# A minibinder against an ester cyclase

The target was an ester cyclase from Pseudomonadota. Its binding site combined a helix, several strands and nearby loops, offering nonpolar side chains, charges and exposed backbone.

Target sequence: MLAPSWEDIPLAPGQAAGPEGIKPIIRMLAQAFPDVQIVVHDMIQELGRIAARAEISGTHLCEIFGIAPTGKKVSFRLHEFHVLEDGRLITTWHMEDWFGLFLQLGQFPPQA

The binder had 69 residues and three helices.

Starting sequence: DPSSDEASLIIEPLYPLFAIAIKNGNDGDQTLDSVKKILRRSMPKFADRFTDSQISEAYKAAKDFLEDD

Structure prediction before any mutation:
Amino acid sequence: MLAPSWEDIPLAPGQAAGPEGIKPIIRMLAQAFPDVQIVVHDMIQELGRIAARAEISGTHLCEIFGIAPTGKKVSFRLHEFHVLEDGRLITTWHMEDWFGLFLQLGQFPPQA
Amino acid sequence: DPSSDEASLIIEPLYPLFAIAIKNGNDGDQTLDSVKKILRRSMPKFADRFTDSQISEAYKAAKDFLEDD
């Protein structure tokens, strides 16, 4: 589980620090993509560190990031690095392919 | 203490992601078989490394995390 001092790096705009801050983010994704699925393609672990190569997919059915629902099926990559201490996560570095998502939602290139 | 084994460590970093899958699978409680199916879809390379007890505890922990506002 997440430690009380857990750090999510980076924080999204308006995200509160710590475990309570990630809950609205999870709910936002579940609202915009009601069928959201996450697949962990690969994971490497060693003493107190875990790296995950994952992919998020779903159907865009509700507004997210100011983008009206498009009905499109999308997928985008998620890479995470975690630090554990005493069996709990104390830090997560994460990177999502938001550009790939916005391309699939028709946001780039905007001139068509 | 099952929380300290290797399989528990693999599940814990994915609790937020597992919680999303649970929310979209059913708003009520899930059966063990339903949770195992979600886990196999979400972690196809690693799903067979978990016991039924580990899966049940991970599901409960993920559900409790999201319900604890």

All structures and binding outcomes were computed, and none was measured. Each mutant was made by changing the best binder so far, the running best, and only improvements were carried forward.

## E6H/I10W/S42V

One would expect E6H/I10W/S42V to bind about as tightly as the starting design. Originally, E6 grazed target Q45, I10 lay against target M43, and S42 hydrogen-bonded to the backbone of target I38 and V40. The mutant could not be placed reliably, leaving the tie unexplained.

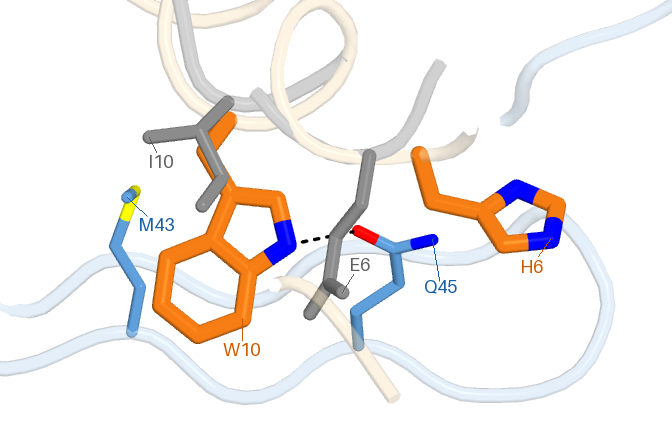
I10W and E6H beside target M43 and Q45, with old side chains gray, new ones orange and target residues blue. In every panel, a dashed line is a polar contact in that particular model; a bond that most other predictions lack is treated as absent in the text.

## F46L/D68N

The binder bearing F46L/D68N was predicted to engage the target less tightly than the running best. F46 had rested on target D42 and M43, while D68's backbone hydrogen-bonded to target K23. Losing the aromatic ring may have cost packing, although the new pose was uncertain.

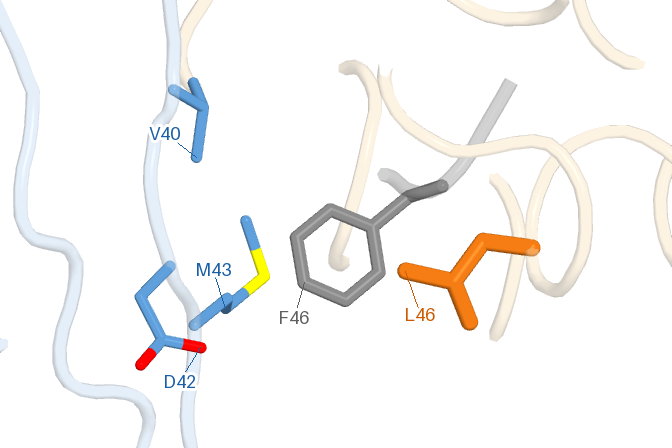
F46L, overlaid on the earlier pose, with target V40, D42 and M43.

## Y15M/N24I/K45Y

Y15M/N24I/K45Y looked like a step backward in predicted binding. Y15 had touched target M1, N24 had skimmed target residues 33–36, and K45 had formed a salt bridge with target D42. Tyrosine cannot supply that charge, a possible cause, but no dependable pose emerged.

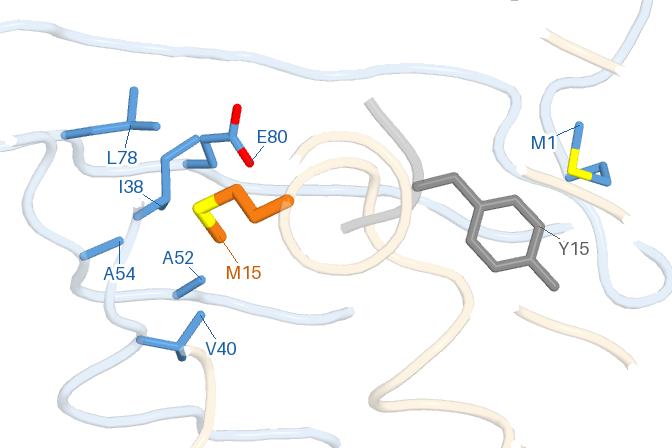
Y15M, overlaid on the earlier pose, with target residues including M1, I38 and V40.

## L14K/L17I

Against the running best, L14K/L17I ranked about equally for predicted binding. The pose shifted: position 14 left target V40 and M43 for target W6, H82 and T92, and formed a salt bridge with target E80. Position 17 kept target I38 but lost L78. Gains and losses may have balanced.

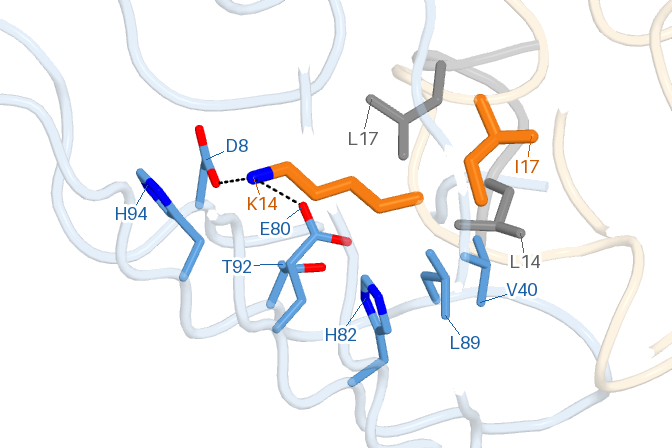
L14K and L17I among target residues including V40, E80, H82 and T92.

## Y15F/R41A/F65E

For Y15F/R41A/F65E, computed binding decreased. F65 had nestled among target L2, P19, I22 and K23, a largely nonpolar patch that probably suits a carboxylate poorly. Y15 had met target M1, and R41 had brushed target Q37 and V39. The new contacts were unresolved.

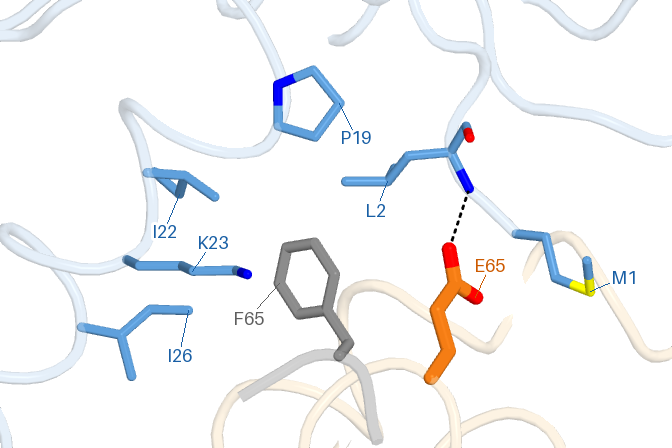
F65E with target residues including L2, P19, I22 and K23.

## L9I/F65Y/D69R

One would expect L9I/F65Y/D69R to bind more weakly than the running best. L9 had contacted target L84, and D69 had paired with target R27. Reversing that charge could introduce repulsion, and a hydroxyl at 65 could fit poorly, but no reliable pose distinguished these explanations.

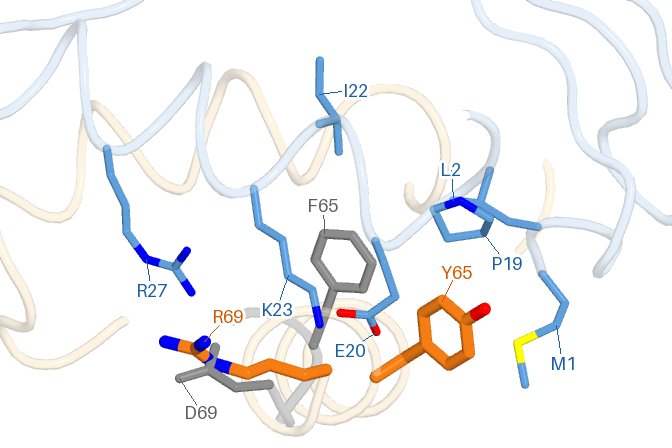
F65Y and D69R with target residues including P19, K23 and R27.

## N24R/F46Y

The N24R/F46Y binder was predicted to engage the target more tightly, and became the running best. Where asparagine had scarcely reached, R24 lay along target P34, D35 and V36, hydrogen-bonding to the backbone of P34 and V36. Y46 preserved the ring's packing and added a hydrogen bond to target M43's backbone, while binder M43 also gained contact with that residue. Either new donor could have helped.

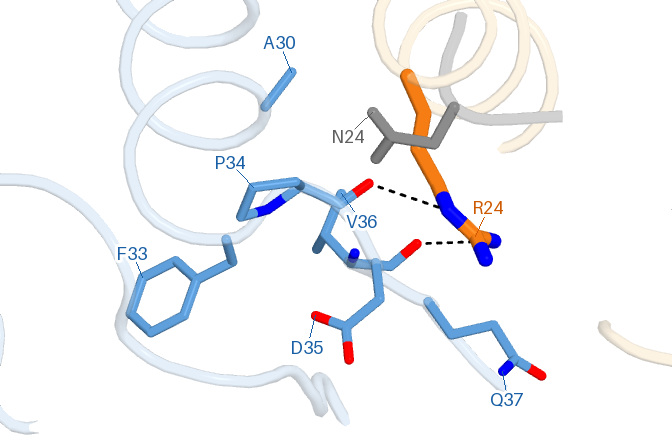
N24R beside target A30 and residues F33 through Q37.

## P13N/R24Q

In the predictions, P13N/R24Q looked like a wash, and was set aside. Position 13 kept target M43 but traded packing against target I50 for a hydrogen bond to target H82. Q24 still lined the same loop, bonding to target D35's backbone, which suggested that reach mattered more there than charge.

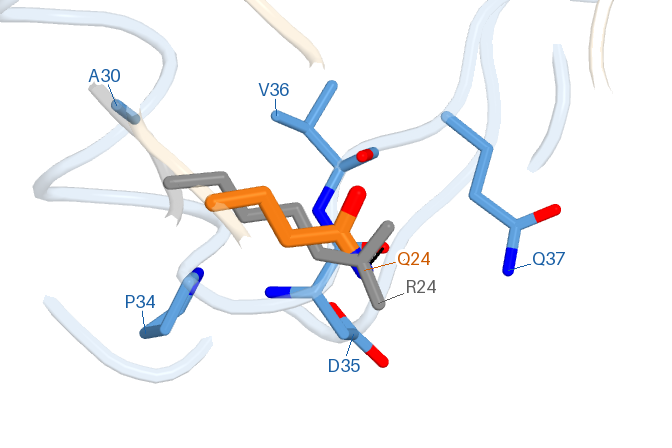
R24Q beside target A30 and residues P34 through Q37.

## E12L/Y46F/F65M

Compared with the running best, E12L/Y46F/F65M ranked far lower for predicted binding. It removed the groups through which E12 and Y46 bonded to the backbone of target M1 and M43, respectively, along with the ring at 65. No trustworthy pose showed which loss mattered.

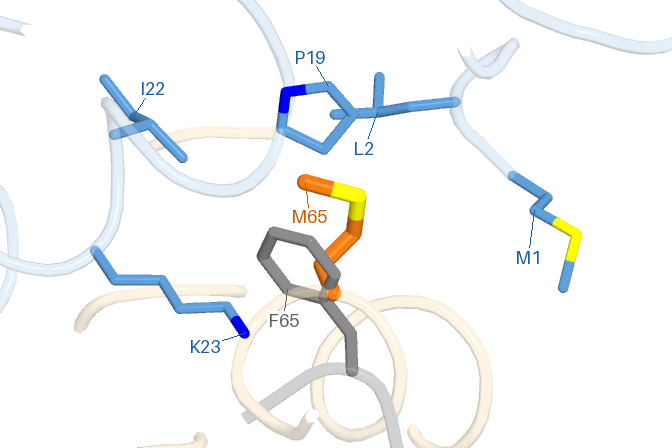
F65M with target M1, L2, P19, I22 and K23.

## L17Q/M43K

With L17Q/M43K, computed binding fell sharply. L17 had leaned on target I38, and binder M43 on target V40 and M43. The mutant's placement was uncertain, but burying an amide and a charge against these nonpolar strand residues would probably be costly.

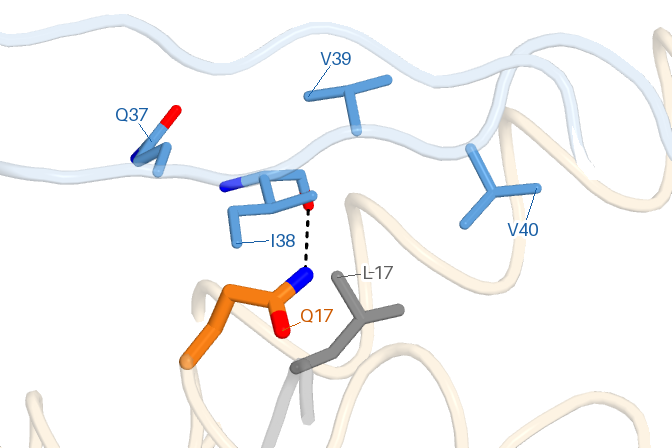
L17Q beside target Q37, I38, V39 and V40.

## P44M/F65I/L66R

One would expect P44M/F65I/L66R to bind far more weakly than the running best. P44 had grazed target V39 and V40, F65 had occupied its patch, and L66 had covered target I26. Losing the ring and adding a neighboring charge plausibly disrupted the third helix's packing, though no clear pose confirmed this.

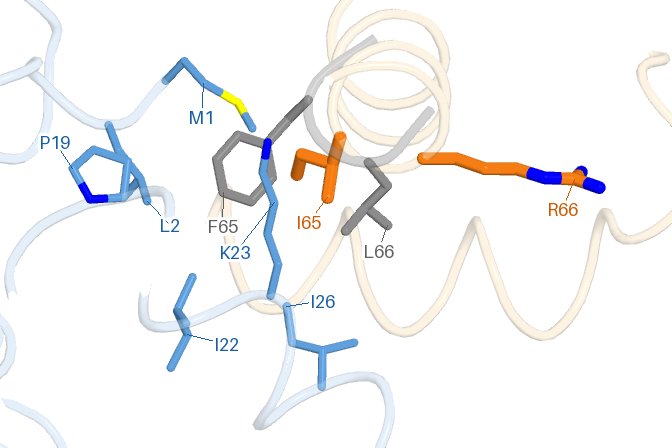
F65I and L66R, overlaid on the earlier pose, with target residues including P19, I22 and I26.

## Y46V/F65K

The binder bearing Y46V/F65K was predicted to hold the target far less tightly than the running best. Two aromatic rings disappeared together, one from target D42 and M43, the other from around target I22. Small valine and charged lysine were presumably poor substitutes, but their contacts could not be established.

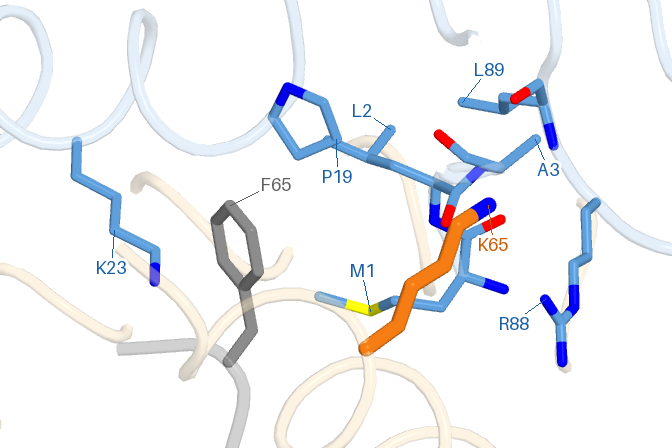
F65K, overlaid on the earlier pose, with target residues including L2, P19 and K23.

## E12A/P16L/K23A

E12A/P16L/K23A looked like an improvement in predicted binding, and was carried forward. Position 12 gave up its hydrogen bond to target M1 and sat against target L84 and L89. L16 lightly touched target H82 and L89, where proline had made no steady contact. Removing binder K23 sacrificed packing but may have relieved repulsion from target R27. Replacing proline may also have steadied the first helix.

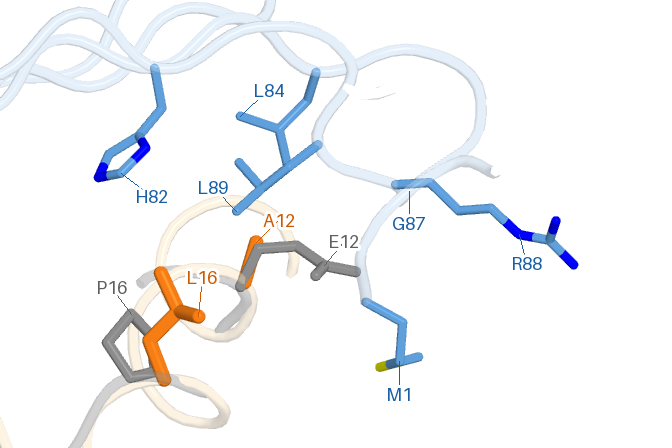
E12A and P16L with target residues including M1, H82, L84 and L89.

## I10L/P13V

Benchmarked against the running best, I10L/P13V ranked far higher for predicted binding, and replaced it. Both positions kept their partners: target M43 for L10, and target M43 and I50 for V13. Elsewhere, binder L9, I11 and L66 gained target R49, M1 and I26, respectively, while S42 lost its bond to target I38 and binder M43 left target V40. These exchanges did not obviously explain so large a gain, and a more regular helix without proline may have contributed.

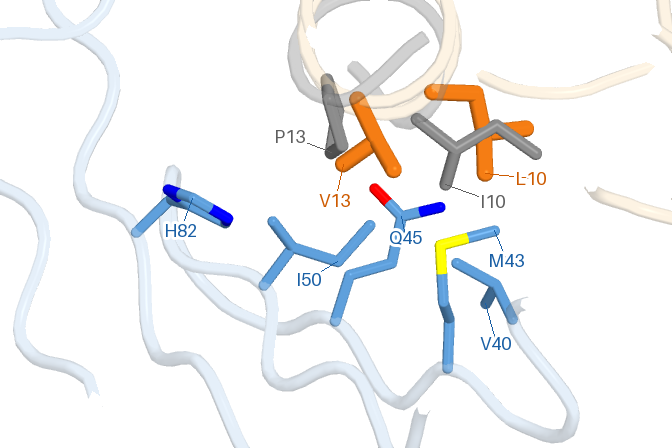
P13V and I10L with target V40, M43, Q45, I50 and H82.

## S8L/R41K/E67K

For S8L/R41K/E67K, computed binding declined, and the running best stood. L8 pressed against target L84, which serine had only brushed, and K41 retained target Q37. Position 67 made no steady contact before or after, but neighboring D68 lost its backbone hydrogen bond to target K23, perhaps outweighing the added packing.

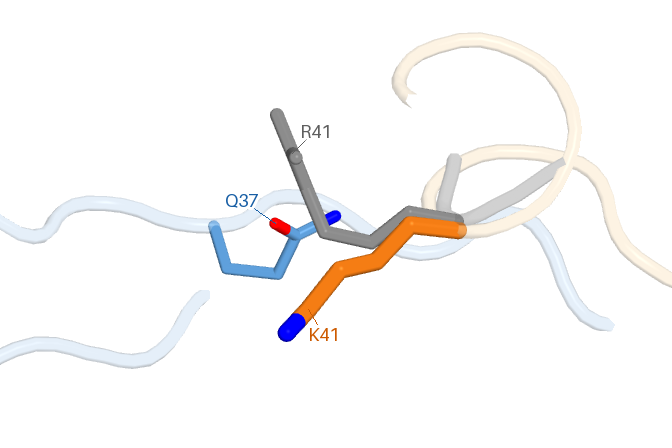
R41K beside target Q37.

## D1N/D5P/A19L

One would expect D1N/D5P/A19L to bind more tightly than the running best, and it was kept. L19 settled onto target I26, which alanine had hardly reached, although binder L66 lost that contact. Position 1 still lacked a steady partner and position 5 stayed marginal, making the larger nonpolar side chain a plausible but unproven cause.

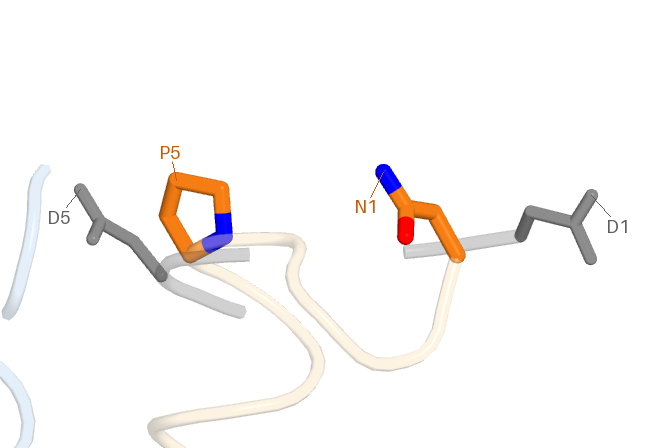
D5P and D1N, with no target residue close enough to draw.

## The final design

The best design carried D1N/D5P/I10L/E12A/P13V/P16L/A19L/K23A/N24R/F46Y. It was predicted to bind far better than the start, with a confidently modelled interface.

Final sequence: NPSSPEASLLIAVLYLLFLIAIARGNDGDQTLDSVKKILRRSMPKYADRFTDSQISEAYKAAKDFLEDD

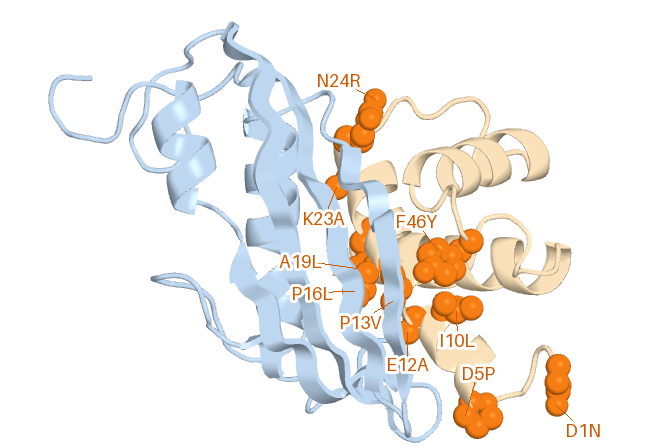
The final complex, with the target pale blue, the binder pale orange and changed side chains as orange spheres.

## What this target wants from a binder

The predictions favored a nonpolar face on the first helix: L9, L10 and V13 over target M43 and I50, A12 and L16 against target L89, and L17, L19 and I20 across target I26, I38 and V40. They also favored hydrogen-bond donors that reach target backbone, namely arginine or perhaps glutamine at 24, and tyrosine at 46. The best design retained nonpolar binder M43 against target M43, positive K45 opposite target D42, and F65 among target L2, P19, I22 and K23.

The predictions disfavored every mutant that replaced F65 or removed the ring at 46, as well as polar side chains at 17 and 43 together. They also suggested avoiding positive charge near target R27 and proline in the middle of the first helix. Because changes always came in groups, each single-position preference remained an inference.